# Designing a nanobody against a toxin from Alphaproteobacteria

Target toxin sequence: MAEFRLRPEADDDLASIWRWTLDRWSRNQADDYHDTLTAAMALLAEEPHRGQSAADIDEGLMRRTCNAHVIFYRLANHGIDVVRVLHAKMNWATHLKDDE

Starting nanobody sequence: EVQLVESGGGLVQAGGSLRLFCAASGFTLSKYIIAWLRQAPGKRREWVALITTNGQTAYADSVKDRFTISRDNAKNTVSLQMNSLKPEDTAIYFCARLEKKGFALWGQGTQVTVSS

This is the structural model for those sequences.
Amino acid sequence: MAEFRLRPEADDDLASIWRWTLDRWSRNQADDYHDTLTAAMALLAEEPHRGQSAADIDEGLMRRTCNAHVIFYRLANHGIDVVRVLHAKMNWATHLKDDE
Amino acid sequence: EVQLVESGGGLVQAGGSLRLFCAASGFTLSKYIIAWLRQAPGKRREWVALITTNGQTAYADSVKDRFTISRDNAKNTVSLQMNSLKPEDTAIYFCARLEKKGFALWGQGTQVTVSS
């Protein structure tokens, strides 16, 4: 069984996205978007190679766009480790270097 | 207690159609994201289609425009209509429920064999 596991920073990212969406729209829309992001993570756990390399940011890092956000992850024995979930318009290098 | 059971598989000629069913017991299926995945002999399992709690659908590129996932809330089932079948679609087809760490609840699978 392939799993995705969230690093603490990615878990915080999802919580922030949920709260941001709740503040601007509704509980239902926030829940729906959270479900969309986690479905994308589950699909990546099943097929980790469907994302793109982000080695330009950090060796071994992978990424996959989901709506307005990008899921950054690494391959792992259990499936994937989700490193961050960042807005597509962010400067990713700045935020990902802080995750060391 | 909670269970998914697939049905509707079989042997079909290329160009034909089949409809698969995934029946849930012990939980309300519409409260979860449900996916169809498949595994051919000697290949990695791959996703096929999914349906979200609000009814949005997504498809793998290899089946897009040929397969349709739908949900019947009254019967607590998800179905996969498979049209224009190809030999490459031959596989065991599984339905699965999304949980916190991935797709964890799985059915036993149903065999689809497409002959030329």

The site combines a helical surface of the toxin, from about Asp32 to Glu47, with its N-terminal loop and strand. The nanobody meets it through its CDR loops and framework residues, numbered sequentially rather than by an antibody scheme. Every structure and effect on binding described here comes from computer prediction, not measurement. Each variant is built on, and compared with, the best design so far, called the incumbent.

## 1. G102S

Gly102 in CDR3 lightly contacts target Ala2, Phe4 and Ala42. Replacing it gives a large predicted loss, and the starting design remains the incumbent. The complex cannot be modelled reliably; in this background, the loop may need glycine's small size or flexibility.

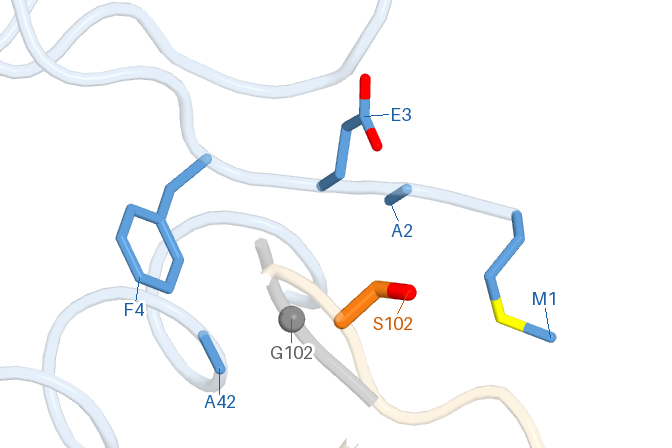
G102S near target Met1, Ala2, Glu3, Phe4 and Ala42, with the old side chain gray, the new one orange and target residues blue. Throughout, dashed lines are the polar contacts of just the one model drawn; the discussion ignores those that don't recur across predictions.

## 2. K101T

Lys101 in CDR3 rests against target Glu3, forms a backbone-to-backbone hydrogen bond with Phe4 and lies near the similarly charged Arg5. Computed binding is essentially unchanged, so the incumbent stays. Threonine removes the charge pairing and keeps both contacts, suggesting that the repulsion costs little.

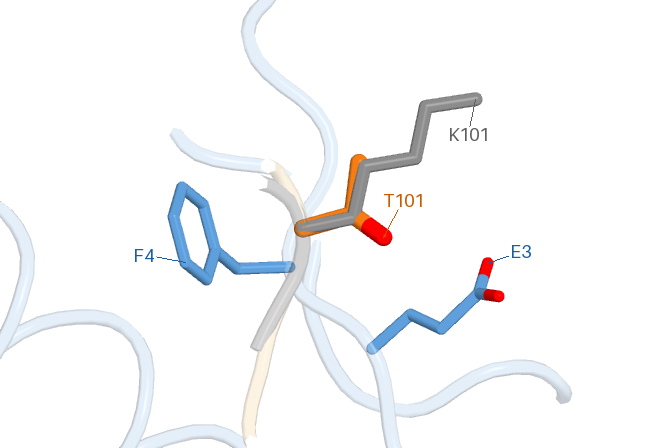
K101T beside target Glu3 and Phe4.

## 3. Q56S

Gln56 in CDR2 makes no lasting contact with the toxin. The predicted effect is positive, and Q56S is carried forward. Ser56 hydrogen-bonds to target Asp32, as does the binder's Thr52, while its Asn54 gives up that bond. Short hydroxyl side chains appear well placed to serve this carboxylate.

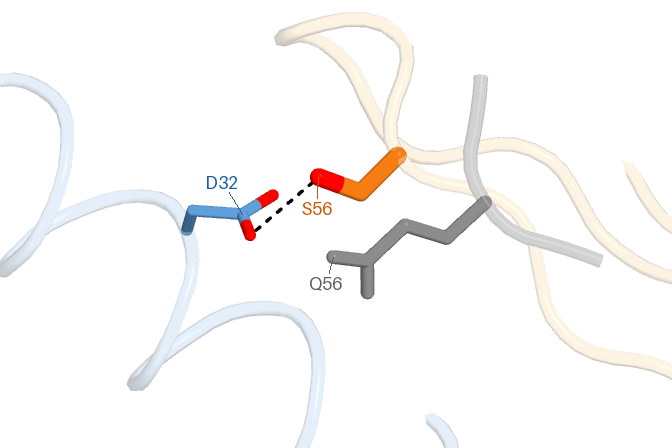
Q56S with target Asp32.

## 4. A104V

Ala104 in CDR3 grazes target Met1. Computed binding goes down, and alanine is retained. Valine makes no stable contact, and the binder's Leu98 loses its packing against target Ala39. The branched side chain may shift the loop.

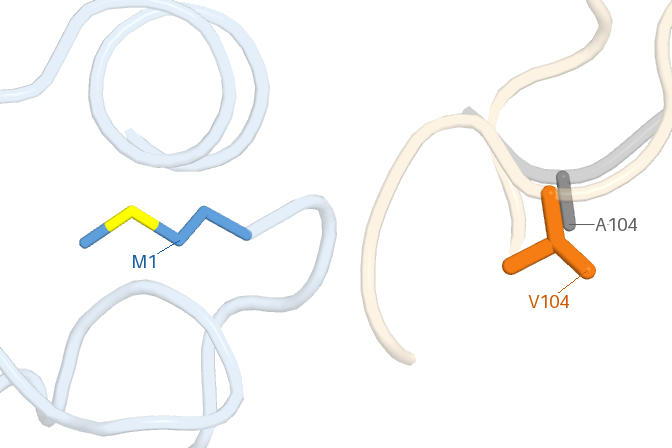
A104V near target Met1.

## 5. K101S

This mutation shortens Lys101, which contacts target Glu3 and the Phe4 backbone, close to Arg5. The predicted effect is neutral, leaving the incumbent in place. Serine loses the Glu3 contact but preserves the backbone hydrogen bond, which probably matters more.

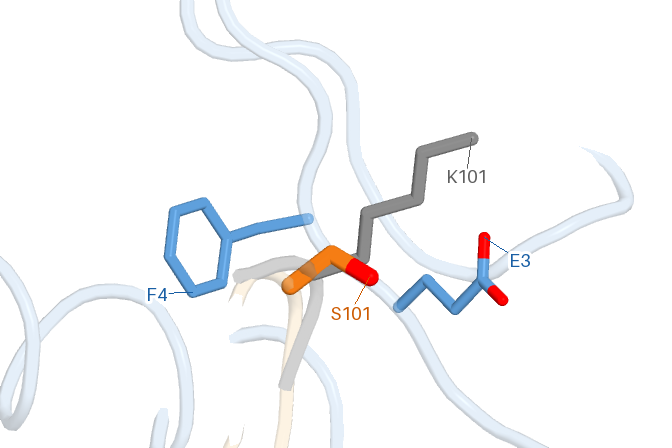
K101S alongside target Glu3 and Phe4.

## 6. S56E

Ser56 in CDR2 hydrogen-bonds to target Asp32. With glutamate, computed binding falls sharply, and serine stays. No dependable model of the complex emerges. The likely cause is a longer, negatively charged side chain facing another carboxylate.

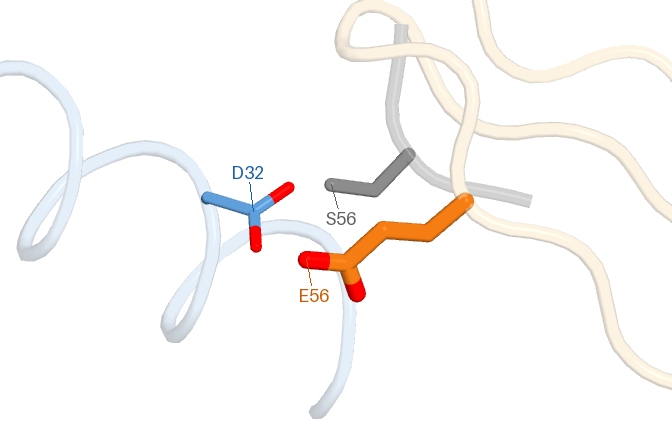
S56E opposite target Asp32.

## 7. L98I/K101T/F103V

In CDR3, Leu98 lies against target Ala39, Lys101 meets Glu3 and Phe4, and Phe103 covers Ala42 and Leu43. The predicted effect is strongly negative, and the variant is discarded. Its placement on the toxin is uncertain. Because K101T alone was neutral, suspicion falls on the altered hydrophobic shapes at 98 and 103, although their effects cannot be separated.

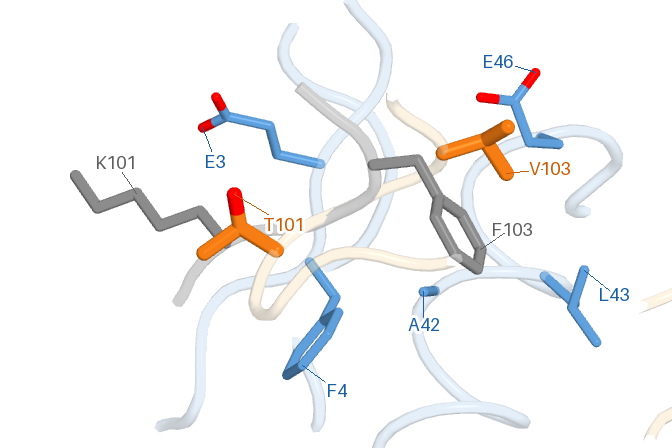
K101T and F103V with target Glu3, Phe4, Ala42, Leu43 and Glu46.

## 8. A58L/K101H

Ala58 in CDR2 has no persistent target contact, while Lys101 lies along the toxin's Glu3 and Phe4, near Arg5. The pair gives a predicted gain and joins the incumbent. Leu58 just reaches target Thr36, and the binder's Leu50 settles against target Ala39. His101 keeps lysine's contacts, avoids the like-charge pairing and adds a side-chain hydrogen bond to the target's Phe4 backbone. Either mutation, or both, could be responsible.

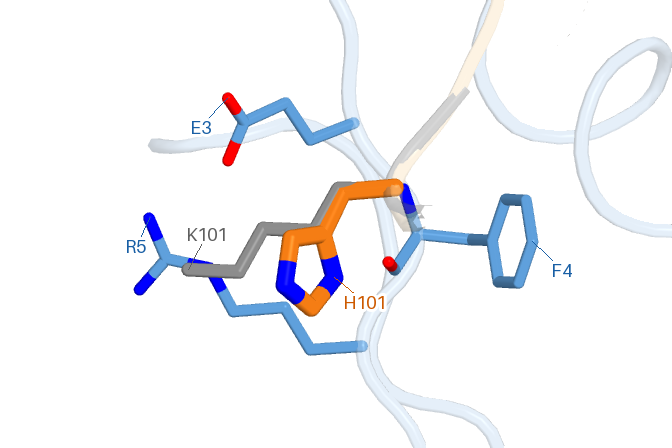
K101H next to target Glu3, Phe4 and Arg5.

## 9. L98Y/F103M

Leu98 now sits loosely among target Phe4, Thr38, Ala39 and Ala42, and Phe103 presses on Ala42 and Leu43. A large predicted loss follows, so neither mutation is kept. The model finds no convincing arrangement. Tyrosine may crowd the helix, or flexible methionine may be a poor substitute for the flat ring.

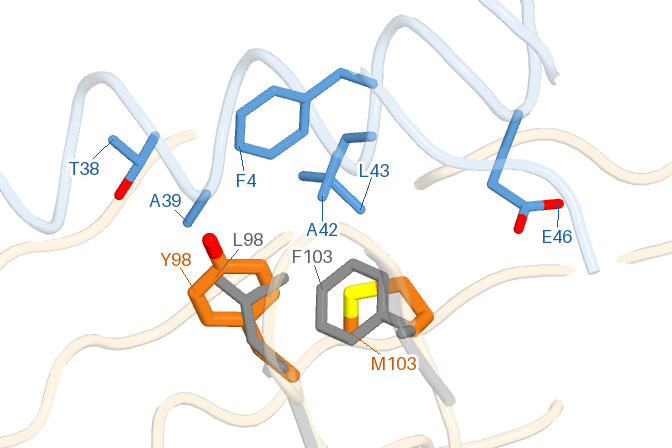
L98Y and F103M among target Phe4, Thr38, Ala39, Ala42, Leu43 and Glu46.

## 10. T53R

Thr53 in CDR2 hydrogen-bonds to target Asp35 through both backbone and side chain. Computed binding goes up, making this variant the incumbent. Arginine preserves the backbone bond, lies against Asp35 and forms a salt bridge with it. A positive charge plausibly suits this acidic stretch of helix.

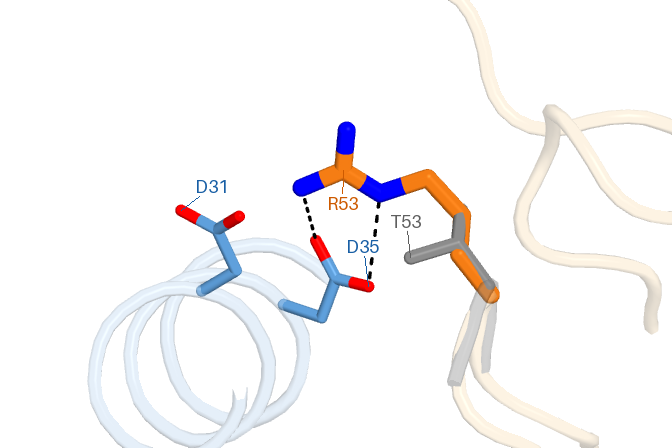
T53R with target Asp31 and Asp35.

## 11. K100G

Lys100 in CDR3 only brushes target Phe4. Removing its side chain leaves computed binding about level, and the incumbent stands. Glycine brushes Phe4 too. Elsewhere, the binder's Leu50 gains contact with target Leu43, its His101 trades packing against target Glu3 for Phe4, and its Arg53 loses the backbone bond to target Asp35. These shifts may offset one another.

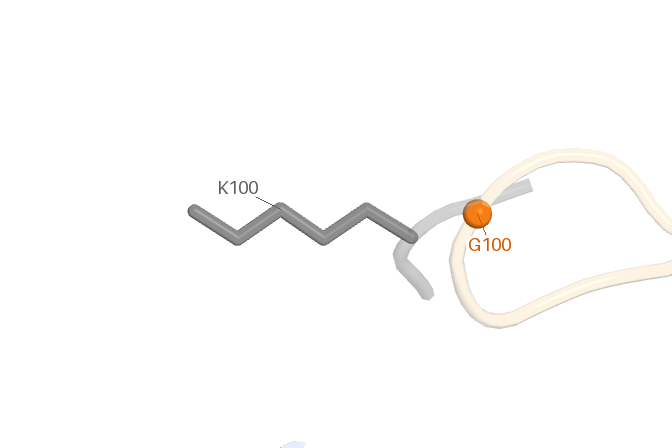
K100G, with no target residue close enough to be drawn.

## 12. N54G/G102S/A104D

Asn54 in CDR2 contacts target Asp32 and hydrogen-bonds to the Asn28 backbone. In CDR3, Gly102 skims target Ala2, Phe4 and Ala42, and Ala104 skims Met1. The predicted effect is positive, and all three mutations are adopted.

Gly54 lightly meets target Asp32 and Asp35, Ser102 rests against Glu3, and Asp104 has no regular partner. The binder's His101 moves from target Glu3 onto Phe4 and Leu6, and its Leu58 closes on target Thr36. G102S alone gave a large predicted loss in the starting design, so its effect seems to depend on the surrounding sequence.

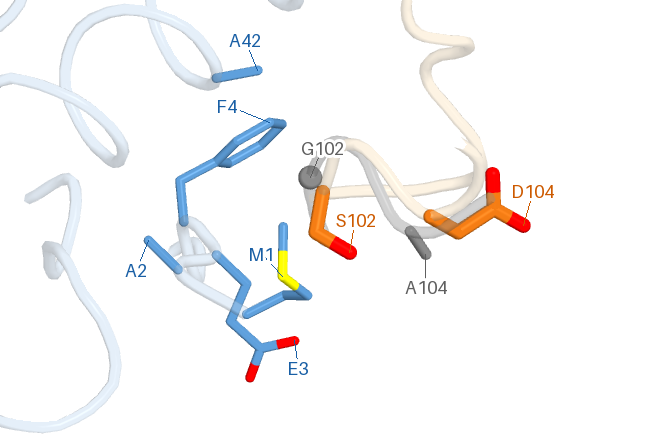
G102S and A104D near target Met1, Ala2, Glu3, Phe4 and Ala42.

## 13. L98S/S102T

Within CDR3, Leu98 contacts target Ala42 and Ser102 contacts Glu3. Computed binding drops steeply, and the incumbent is unchanged. Thr102 keeps Glu3 and hydrogen-bonds to the target's Ala2 backbone, and the binder's Gly54 gains a backbone bond to target Asp32. Ser98, however, hardly reaches Ala42. Lost hydrophobic packing may outweigh the new bonds, though threonine could also contribute.

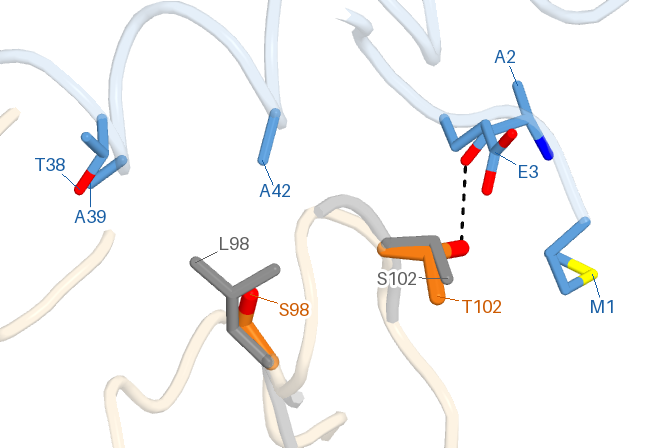
L98S and S102T with target Met1, Ala2, Glu3, Thr38, Ala39 and Ala42.

## 14. R53T/G54N/H101K

These mutations restore starting residues. Arg53 holds the salt bridge to target Asp35, Gly54 grazes Asp32 and Asp35, and His101 bonds to Phe4 while contacting Leu6. The result is a predicted loss, so the incumbent stays.

Thr53 scarcely touches target Asp35, and Lys101 lacks histidine's side-chain hydrogen bond and Leu6 contact. Asn54 regains packing against target Asp32, and the binder's Leu58 and Leu98 gain target Ala40 and Ala39, respectively. These additions apparently cannot compensate.

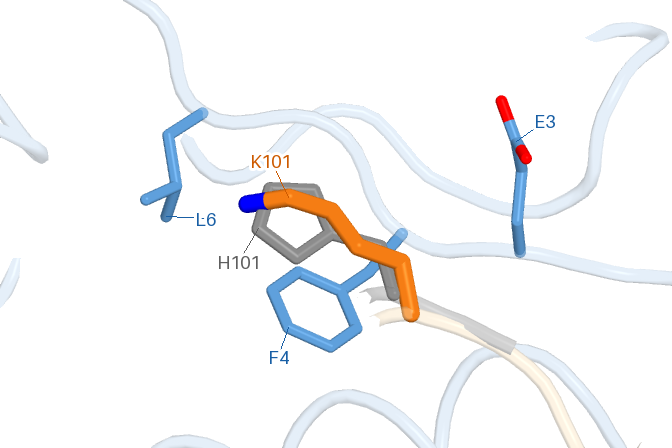
H101K beside target Glu3, Phe4 and Leu6.

## 15. S56N

Ser56 offers its hydroxyl to target Asp32. The predicted effect of asparagine is negative, and serine is retained. Asn56 both bonds to and lies against Asp32, but the binder's Trp47 loses a backbone hydrogen bond to target Glu47, and its Leu58 loses target Thr36. The larger side chain may nudge the nanobody out of position.

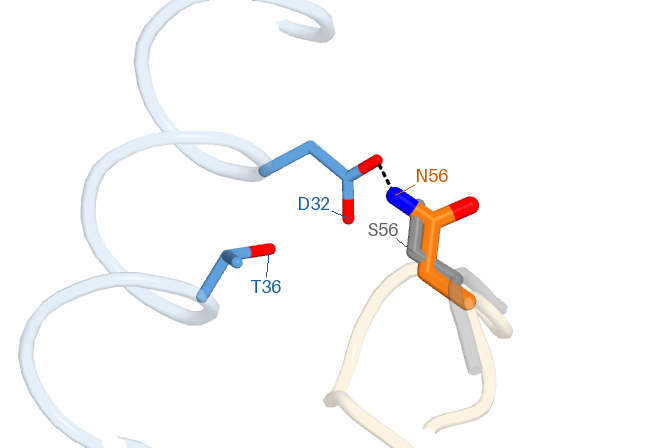
S56N near target Asp32 and Thr36.

## 16. K31N/I33A/I34V

In CDR1, Ile33 lies against target Asp35 and Ala39, whereas Lys31 and Ile34 make no sustained contact. Computed binding goes up, and the variant becomes the incumbent.

None of the new residues consistently touches the toxin. The binder's Trp47, Thr52 and Leu58 gain packing against target Glu47, Thr36 and Ala40, respectively. Its Arg53 loses the backbone bond to target Asp35, and its His101 loses target Leu6. Less bulk in CDR1 may let neighbouring residues settle closer, but the contacts do not single out a cause.

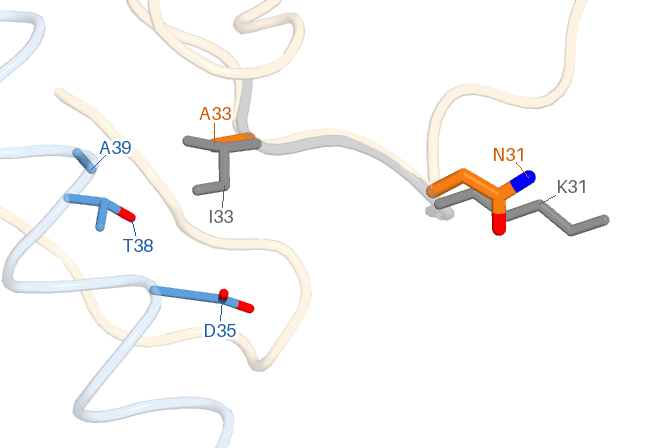
K31N and I33A with target Asp35, Thr38 and Ala39.

## The resulting design

The best design overall carries K31N/I33A/I34V/T53R/N54G/Q56S/A58L/K101H/G102S/A104D. It shows a large predicted gain over the start, with a confidently modelled interface.

Final nanobody sequence: EVQLVESGGGLVQAGGSLRLFCAASGFTLSNYAVAWLRQAPGKRREWVALITRGGSTLYADSVKDRFTISRDNAKNTVSLQMNSLKPEDTAIYFCARLEKHSFDLWGQGTQVTVSS

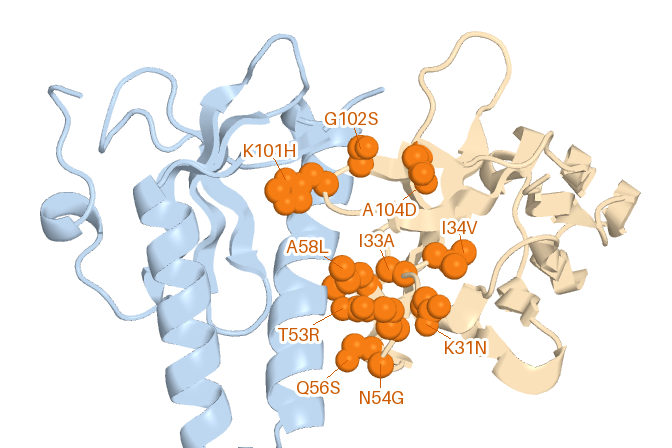
The whole final complex, with the target pale blue, the binder pale orange and side chains that differ from the start as orange spheres.

## What this target wants from a binder

The predictions favor hydrophobic cover over the toxin's Ala39, Ala40, Ala42 and Leu43, supplied by the binder's Trp47, Leu50, Leu58, Leu98 and Phe103. Every variant altering Leu98, with or without Phe103, gives a large predicted loss, although neither position is tested alone.

At the acidic end of the site, they favor short hydroxyl side chains at binder positions 52 and 56 for target Asp32, and arginine at 53 for target Asp35. At the other end, framework Arg45 forms a salt bridge with target Glu46, which framework Trp106 also contacts.

Along the toxin's N-terminal strand, the modelled anchor is a backbone hydrogen bond from binder position 101 to target Phe4. Several side chains preserve it, and histidine adds a bond of its own. Serine at 102 and the smaller CDR1 residues are supported only in combination with other mutations.

The predictions argue against a negative charge or a larger side chain at binder position 56, valine at 104, and reshaping the Leu98 and Phe103 pair.